Client: How does an antibody hold a site on parvalbumin alpha where helical methionines and alanines lie among lysines, beside a loop rich in aspartate and glycine?

The target is: MSMTDLLNAEDIKKAVGAFSATDSFDHKKFFQMVGLKKKSADDVKKVFHMLDKDKSGFIEEDELGFILKGFSPDARDLSAKETKMLMAAGDKDGDGKIGVDEFSTLVAES

The starting Fv is: VH: QVQLVQSGAEVKKPGASVKVSCKAFGYTFTKSLIHWVRQAPGQGLEWVGWINAKSGETNYAQKFQGRVTMTRDTSISTAYMELSRLRSDDTAVYYCARSSRLGIRIDIWGQGTMVTVSS VL: DIQMTQSPSSVSASVGDRVTIACRASESINRLLNWYQQRPGKAPQLLIYAASRLRSGVPSRFSGSGSGTDFTLTINSLQPEDFATYYCQQGFDDPLTFGGGTKLEIK

Structure prediction before any mutation:
């Protein structure tokens, strides 16, 4: 299963392109533009597991900066500041990781 | 139990140096930043800098640049802060505190080390 | 450097009161604002991180709110053990900076 099995490839390209400038990333707008906000809870979980490349059950600090690459391999890394803001928004438990429930909440809040 | 334990109080003369230690227990030391924060008697909190416990990379507040050196020894899970050319207004309690490497949540603080600089 | 302005500098209140402490950043820090409690003679303790998230074990009478530049810490139903000084701290950019503190005195 690939990301384009769940999300429209043109939506991904447009969303990634909209945040190509450093420090421009807005996760709420990104999830809306990529079409993830309209997806079922199960589809959101499938996207989470595609982003969780090491299958730890969490998106960790080391992985979170590559979130755009999870949607498009040619996308940029998030800056340290962007990664910090995204972790703060998503890490409801304060454990330095984003689990599937926290990711689902991030998507739902957009 | 997660904790940071600091070395004991120091009394120094102006012009001397002091080295404070901070030993970590109960968590993976190398996954953290160790921050140093000081508090002069009756005053607020002032950030001195951090050290990345894994890489040894440091970032110091400009006020301390050139006088502070932060180091760590990963084999004993210990961070150090050395402050040189001490003056009386360096008299303070010096705290170490940990965060993740992103620095969002500074959640565990050492007990503090009083450094007194007097003639 | 991001300046953190905290108000009031001190407040006197009775047990059971609701107390609100304000913190303002000189530029947007998003939600990267922490609140600490410091009891006399003790190290600071994290109460709230990311503006509104309570650290585990912190009583629910503490709450935080705000984003951007304006933040508040609220203590509902003040207890005698809440006598302390409270600090806000931005975690958005180095150097990390603290507010000047608010000393809470219980009548």
């Amino acid at each position: 299963m690939s990301m384009t099995d769940l999300l429209n490839a043109e939506d991904i390209k447009k969303a990634v392109g909209a945040f190509s400038a450093t420090d421009s990333f807005d996760h709420k707008k990104f999830f809306q533009m990529v079409g993830l906000k309209k997806k079922s809870a199960d589809d959101v979980k499938k996207v989470f597991h595609m982003l969780d490349k090491d299958k730890s059950g969490f998106i960790e600090e080391d992985e979170l900066g590559f979130i755009l690459k999870g949607f498009s391999p040619d996308a940029r890394d998030l800056s340290a500041k962007e990664t910090k803001m995204l972790m703060a928004a998503g890490d409801k438990d304060g454990d330095g990781k984003i689990g599937v429930d926290e990711f689902s909440t991030l998507v739902a809040e957009s | 139990q997660v904790q940071l334990v600091q070395s004991g109080a120091e009394v120094k003369k102006p012009g001397a140096s002091v080295k404070v230690s901070c030993k970590a227990f109960g968590y993976t030391f190398t996954k953290s930043l160790i921050h140093w924060v000081r508090q002069a008697p009756g005053q607020g909190l002032e950030w001195v800098g951090w050290i990345n416990a894994k890489s040894g990379e440091t970032n110091y507040a400009q006020k301390f640049q050139g006088r502070v050196t932060m180091t760590r020894d990963t084999s004993i899970s210990t961070a150090y802060m050395e402050l040189s050319r001490l003056r009386s207004d360096d008299t303070a309690v010096y705290y170490c505190a940990r965060s993740s490497r992103l620095g969002i949540r500074i959640d565990i603080w050492g007990q503090g080390t009083m450094v007194t600089v007097s003639s | 450097d991001i300046q953190m302005t905290q108000s009031p500098s001190s407040v006197s209140a009775s047990v059971g009161d609701r107390v609100t402490i304000a913190c303002r950043a000189s530029e947007s820090i998003n939600r990267l604002l922490n609140w600490y409690q410091q009891r006399p003679g003790k190290a600071p303790q994290l109460l709230i991180y990311a503006a509104s998230r309570l650290r585990s074990g912190v009583p629910s009478r503490f709450s935080g709110s705000g984003s951007g530049t304006d933040f508040t810490l609220t203590i509902n139903s003040l207890q005698p053990e809440d006598f302390a000084t409270y600090y806000c701290q931005q975690g958005f950019d180095d150097p990390l900076t603290f507010g000047g503190g608010t000393k809470l005195e219980i009548k």

Consultant: It has to accommodate nonpolar surface, both kinds of charge and exposed backbone within one small patch. All structures and binding outcomes here are predictions, with no experiments behind them. Numbering is sequential along each chain. Binder residues are marked heavy or light, and unmarked contact partners belong to the target.

Client: Are heavy Arg101Tyr, heavy Arg105Phe and light Asp93Ser together expected to enhance or reduce affinity?

Consultant: They are expected to reduce it. Initially, heavy Arg101 grazes Glu61 and Asp62, heavy Arg105 hydrogen-bonds to the Gly94 backbone, and light Asp93 forms a salt bridge with Lys81. Losing that bridge may matter, but the mutant has no reliable pose and the replacements cannot be judged separately.

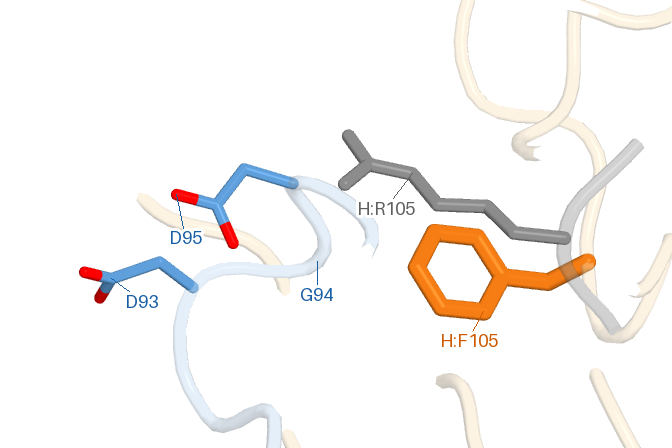
Heavy Arg105Phe beside target Asp93, Gly94 and Asp95, with the old side chain gray, the new orange and the target blue. Dashes in these pictures mark polar contacts in a single prediction; only those that persist from model to model count as bonds in the text.

Client: Would a mutant with light Leu32Phe and Phe92Thr lose grip?

Consultant: Yes, its predicted grip loosens. Light Leu32 rests against Lys84, and light Phe92 against Lys81 and Met85. Enlarging one while shrinking the other may spoil the fit along the helix, though the new arrangement is uncertain.

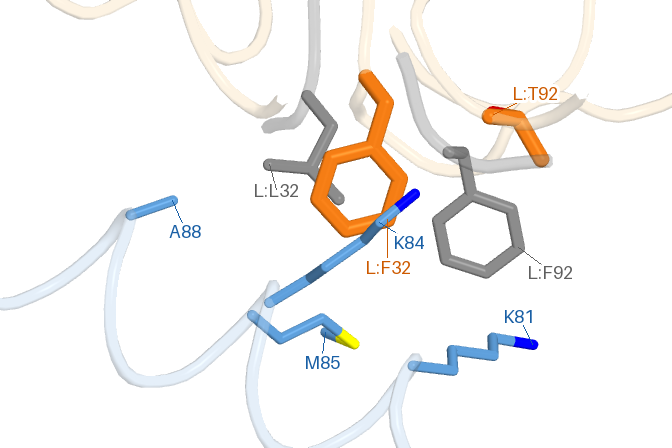
Light Leu32Phe and Phe92Thr beside target Lys81, Lys84, Met85 and Ala88.

Client: My colleague thinks heavy Leu102Gly with light Asn30Phe and Arg53Lys binds more poorly than the running best. Is that so?

Consultant: Yes, the prediction agrees. Heavy Leu102 nestles among Glu61, Thr83, Lys84 and Met87, light Asn30 touches Met85, and light Arg53 bonds to the backbones of Ala88, Ala89 and Asp91. No dependable pose emerges, but glycine removes packing surface, and lysine lacks arginine's spread of hydrogen-bond donors.

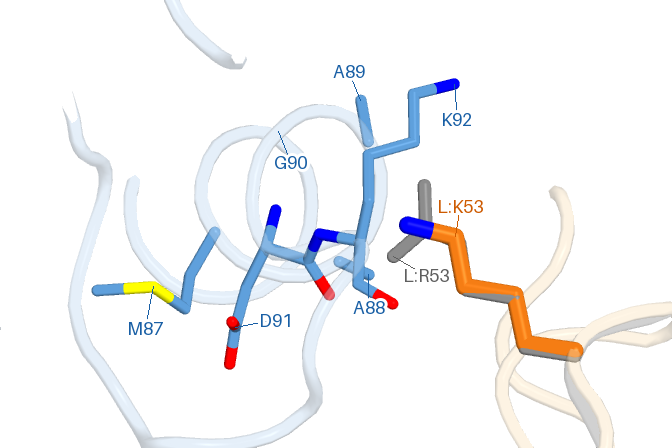
Light Arg53Lys, laid onto the earlier pose, near target Ala88, Ala89, Asp91 and Lys92.

Client: Should heavy Ile104Asp with light Asn30Trp and Arg53Asp raise or lower affinity?

Consultant: Lower affinity is expected, with no settled pose. Heavy Ile104 lies against Lys84, Met87 and Ala88, where a carboxylate is probably costly to bury. Aspartate also cannot donate light Arg53's hydrogen bonds, and tryptophan adds bulk near Met85. Any of these could contribute.

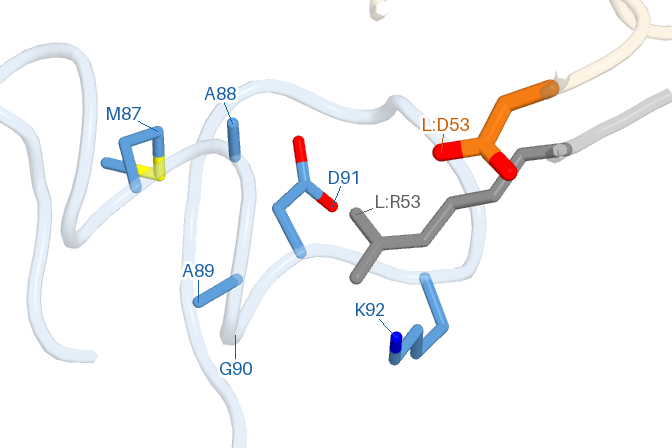
Light Arg53Asp near target Ala88, Ala89, Asp91 and Lys92.

Client: Would heavy Leu102His alone loosen the hold?

Consultant: Yes, the modelled hold loosens. This CDR-H3 leucine fits against Met87 and its neighbours Glu61, Thr83 and Lys84. The mutant cannot be placed with confidence, but I infer that a flat, polar ring suits that spot less well than an aliphatic branch.

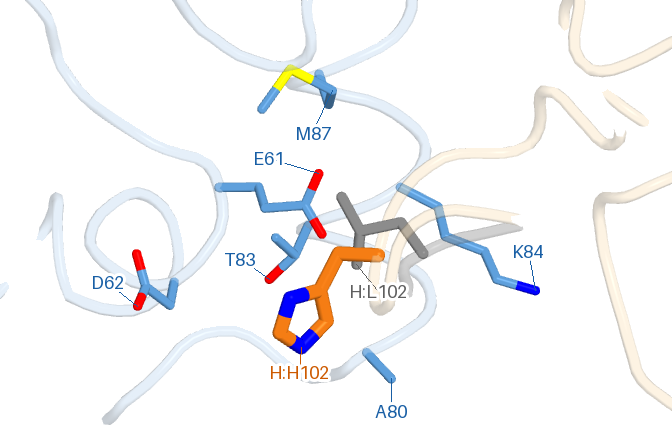
Heavy Leu102His among target Glu61, Thr83, Lys84 and Met87.

Client: Is heavy Arg105Ile a poorer binder, as my colleague suspects?

Consultant: Yes, it is predicted to be. Arginine both touches Gly94 and bonds to its backbone. Isoleucine's short, branched side chain cannot make that bond and may offer too little packing in return, although its position is unresolved.

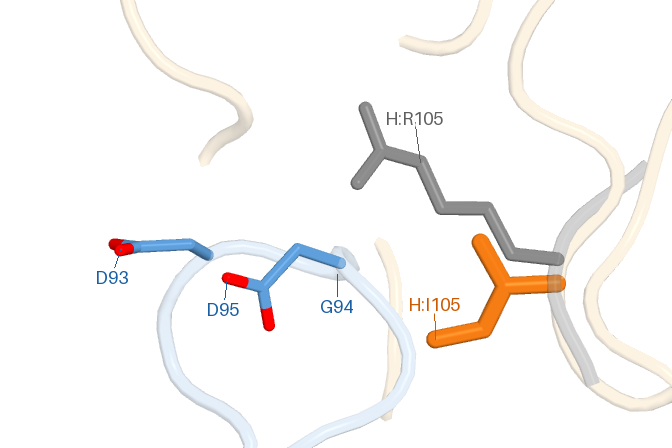
Heavy Arg105Ile beside target Asp93, Gly94 and Asp95.

Client: Is heavy Ser100Arg with light Phe92Leu expected to enhance or reduce affinity?

Consultant: It is expected to enhance it greatly, and becomes the running best. Heavy Ser100 simply bonds to Glu61, whereas arginine stretches along Glu61, Asp95 and Gly96 and bonds to the Asp95 backbone. Light Leu92 keeps the contacts with Lys81 and Met85 and adds a bond from its own backbone to Lys84. Light Arg31 also meets Ala88. A long cation plausibly suits the acidic loop, but the credit belongs to the pair.

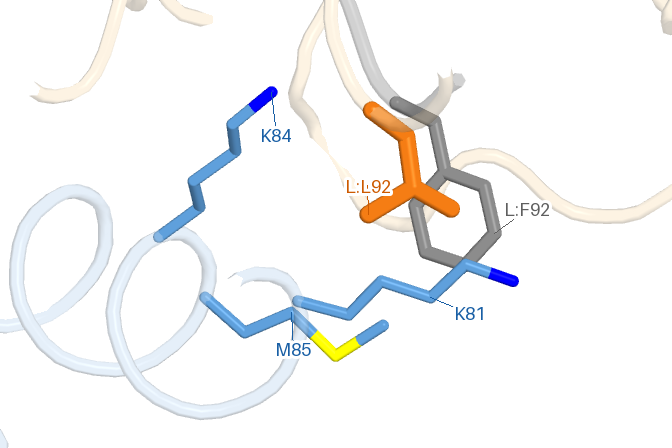
Light Phe92Leu against target Lys81, Lys84 and Met85.

Client: If heavy Ser55Asn, Leu102Gly and Arg105Gly were added, would grip suffer?

Consultant: Yes, predicted grip falls sharply, leaving no trustworthy pose. Heavy Ser55 has no lasting contact to lose. The glycines, however, remove the leucine lying against Glu61, Thr83 and Met87 and the arginine bonded to Gly94, and may also make CDR-H3 floppier.

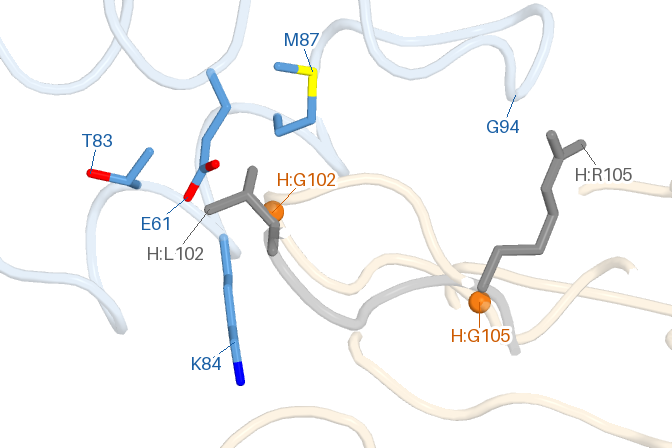
Heavy Leu102Gly and Arg105Gly near target Glu61, Thr83, Met87 and Gly94.

Client: My colleague expects weaker binding from light Arg53His. Do you?

Consultant: Yes, computed binding is weaker. Arginine in CDR-L2 bonds to the backbones of Ala88 and Asp91, while histidine bonds to that of Lys92 and touches target Asp93. Light Arg31 also loses its packing with Ala88, and light Asp93 with Lys81. Arginine's reach seems worth its proximity to positively charged Lys92.

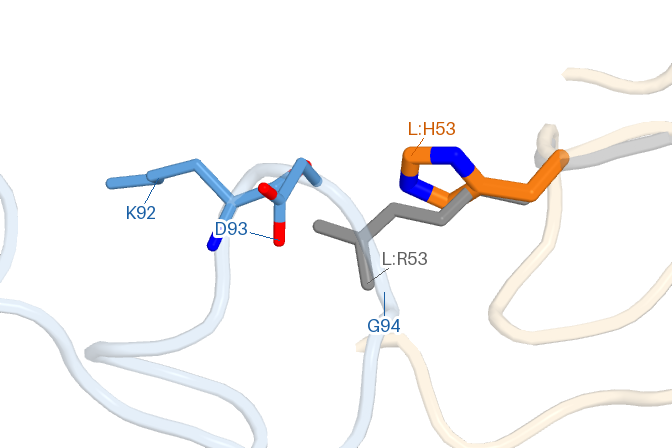
Light Arg53His near target Lys92, Asp93 and Gly94, with the old binder laid onto the new pose.

Client: Does heavy Arg105Phe by itself enhance or reduce affinity?

Consultant: It is expected to enhance it, and is carried forward. The bond to Gly94 gives way to ring packing, plausibly because glycine leaves the backbone open to a flat face. Light Tyr49 gains a bond to the Lys92 backbone, and light Arg53 to that of Ala89. This replacement also appears in the first mutant, so a losing combination can conceal a useful change.

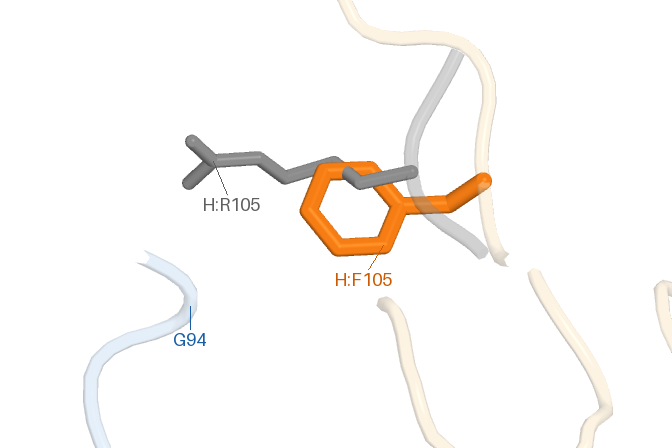
Heavy Arg105Phe beside target Gly94.

Client: Would light Tyr49Val cost the binder grip?

Consultant: Yes, a great deal in the prediction. This framework tyrosine leans on Gly94 and bonds to the backbones of target Lys92, Asp93 and Gly94. Valine, short and without a hydroxyl, makes no persistent contact. Light Arg53 trades its Ala88 bond for one to Lys92, while heavy Ile104 loses Met87 and light Leu32 loses Ala88.

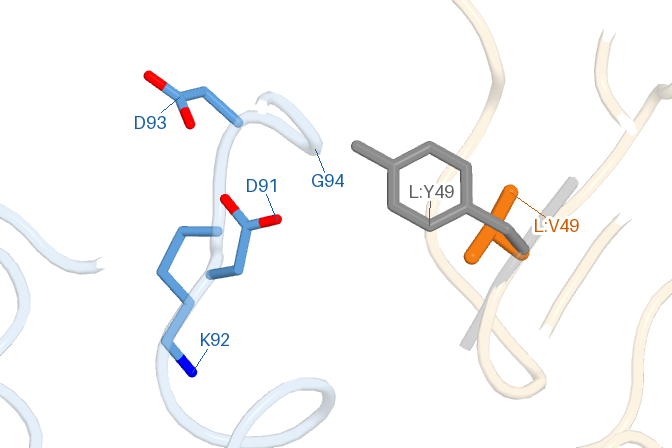
Light Tyr49Val beside target Asp91, Lys92, Asp93 and Gly94.

Client: Is my colleague right that heavy Phe105Tyr binds less well than the running best?

Consultant: Yes, as modelled. Tyrosine bonds to the Gly94 backbone in place of phenylalanine's packing, and the bonds from light Tyr49 to Lys92 and light Arg53 to Ala89 disappear. Satisfying the hydroxyl may shift the loop's fit at its neighbours' expense.

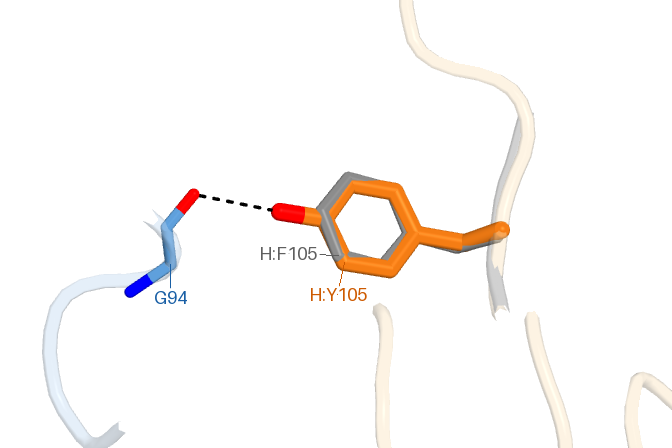
Heavy Phe105Tyr beside target Gly94.

Client: Which way should affinity move with heavy Arg101His plus light Leu32Val and Gly91Ser?

Consultant: It is expected to rise, making this the running best. Heavy His101 and light Ser91 bond through their own backbones to Glu61 and Lys84 respectively, which their predecessors only brush. Light Val32 keeps Met85 but gives up leucine's contacts with Lys84 and Ala88. The loops may sit more favorably, though no single replacement can take the credit.

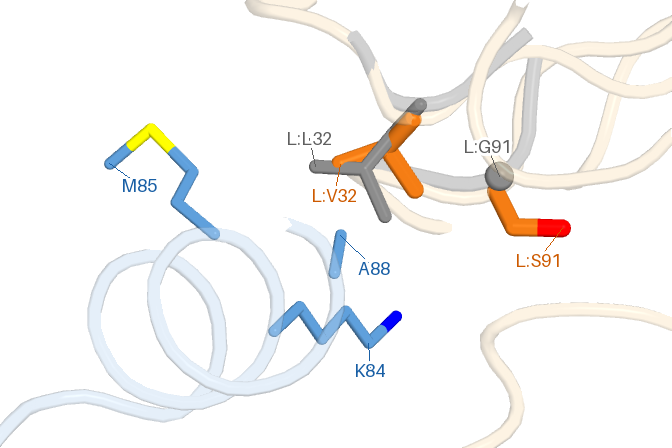
Light Leu32Val and Gly91Ser beside target Lys84, Met85 and Ala88.

Client: Would light Asn30Leu, Arg53Trp and Asp93Tyr weaken the hold?

Consultant: Yes, the predicted hold is far weaker. Leucine still touches Met85, but tryptophan retains only the Ala88 bond, dropping those to Ala89 and Asp91. Tyrosine turns the Lys81 salt bridge into a hydrogen bond, and light Val32 and Leu92 both lose Met85. The added bulk seems a poor exchange for those polar links.

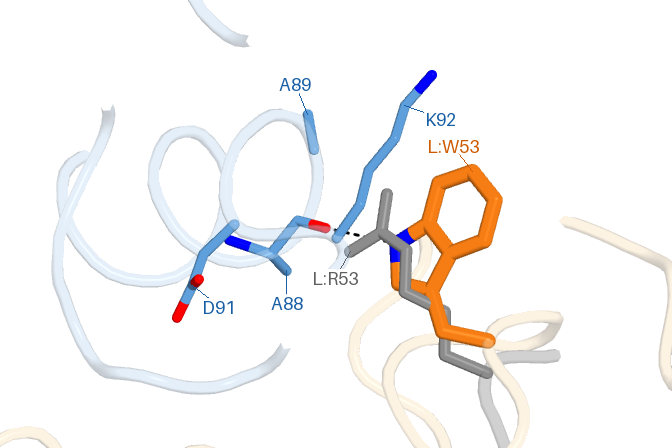
Light Arg53Trp near target Ala88, Ala89, Asp91 and Lys92.

Client: My colleague believes the reversal heavy His101Arg binds more poorly. What is your view?

Consultant: No, predicted binding is comparable, and histidine stays. Both residues bond to Glu61 through their backbone, so the side chain matters little between these two. That suggests the light-chain pair accounts for the earlier gain.

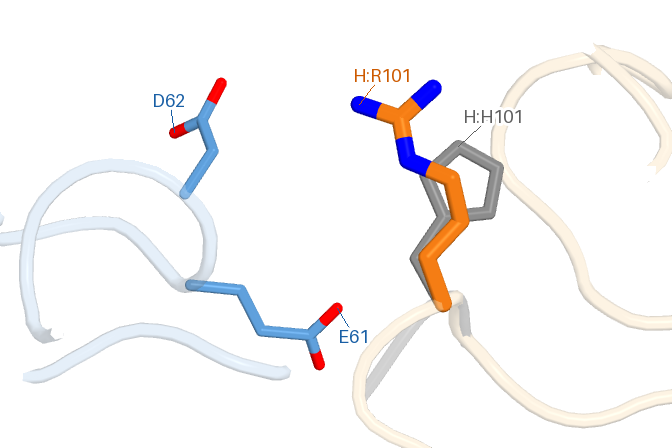
Heavy His101Arg beside target Glu61 and Asp62.

Client: Are heavy Arg100Phe and His101Gly likely to enhance or reduce affinity?

Consultant: A large reduction is expected. Both new residues merely skim Glu61. Gone are arginine's bonds to the Gly94 and Asp95 backbones and histidine's backbone bond to Glu61, while heavy Leu102 loses Met87 and light Arg31 loses Ala88. Phenylalanine's ring has no comparable donors, and glycine may let the loop wander.

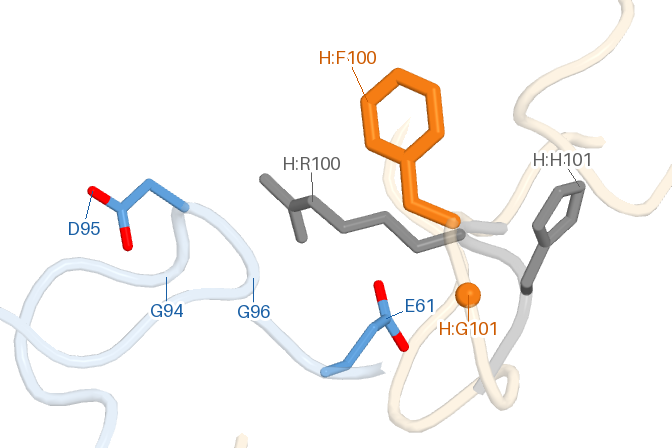
Heavy Arg100Phe and His101Gly near target Glu61, Gly94, Asp95 and Gly96.

Client: Would the reversal heavy Phe105Arg lose grip?

Consultant: Yes, the computed grip slackens. Arginine still touches Gly94 and adds a bond to its backbone, and heavy Arg100 gains a salt bridge with Glu61, but light Arg53 loses its bond to Asp91. These contacts do not readily explain the decline.

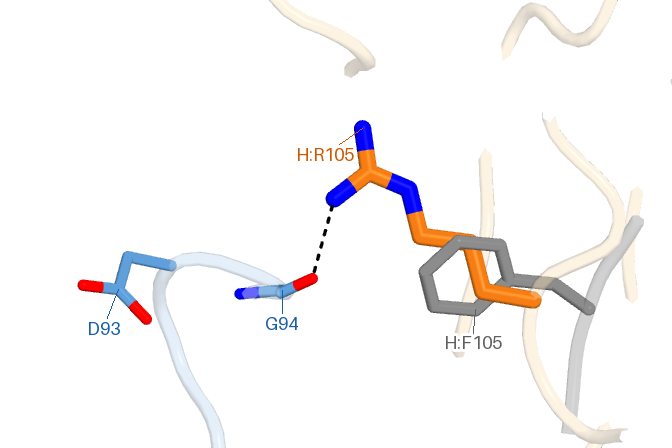
Heavy Phe105Arg beside target Asp93 and Gly94.

Client: Does heavy Arg100Gln with light Leu92Glu bind worse, as my colleague suggests?

Consultant: Yes, far worse by prediction, with no clear pose. Glutamine lacks the charge and length that arginine brings to Glu61 and the Gly94 to Gly96 stretch. Glutamate puts a charge where leucine covers Lys81 and Met85. Either or both could be responsible.

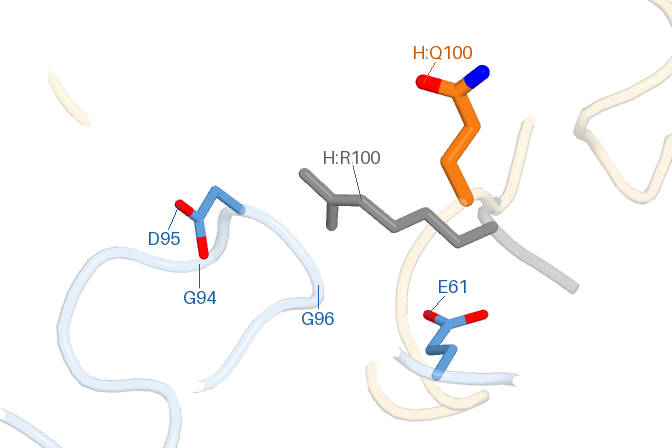
Heavy Arg100Gln, laid onto the earlier pose, near target Glu61, Gly94, Asp95 and Gly96.

Client: Which design ranks best overall?

Consultant: The one carrying heavy Ser100Arg, Arg101His and Arg105Phe with light Leu32Val, Gly91Ser and Phe92Leu. It ranks far above the start, with a confidently predicted interface.

Its sequence is: VH: QVQLVQSGAEVKKPGASVKVSCKAFGYTFTKSLIHWVRQAPGQGLEWVGWINAKSGETNYAQKFQGRVTMTRDTSISTAYMELSRLRSDDTAVYYCARSRHLGIFIDIWGQGTMVTVSS VL: DIQMTQSPSSVSASVGDRVTIACRASESINRVLNWYQQRPGKAPQLLIYAASRLRSGVPSRFSGSGSGTDFTLTINSLQPEDFATYYCQQSLDDPLTFGGGTKLEIK

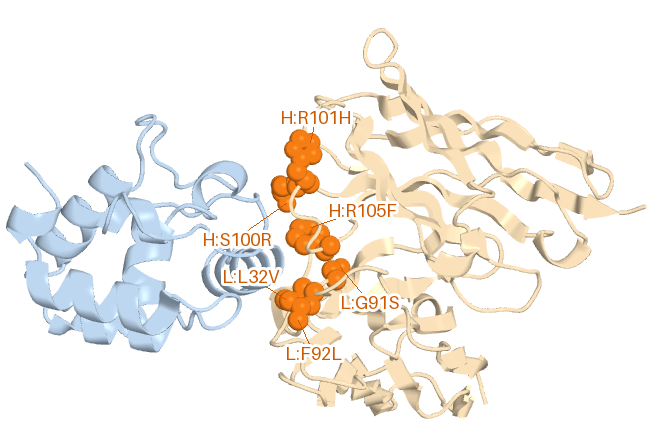
The final complex, with the target pale blue, the binder pale orange and side chains that differ from the start as orange spheres.

Client: What does this target want from a binder?

Consultant: Around the target's loop, the predictions favor side chains that reach exposed backbone with hydrogen bonds: heavy Arg100, light Tyr49 and light Arg53. Over Gly94 they prefer a nonpolar ring, with phenylalanine at heavy 105 outranking arginine and tyrosine.

Along the helix, they favor aliphatic residues, with heavy Leu102 and Ile104 against Met87 and light Val32 and Leu92 against Met85. Light Asp93 pairs with Lys81, and the backbones of light Ser91 and Leu92 hold Lys84. Heavy 101 meets Glu61 through its backbone and accepts histidine or arginine.

The evidence is clearest at heavy 102 and 105 and light 49 and 53, where single replacements change the outcome; the other preferences rest on combinations. The predictions argue against shortening the backbone-binding side chains, putting glycine or charge at the nonpolar contacts, and assuming that an extra hydrogen bond always helps.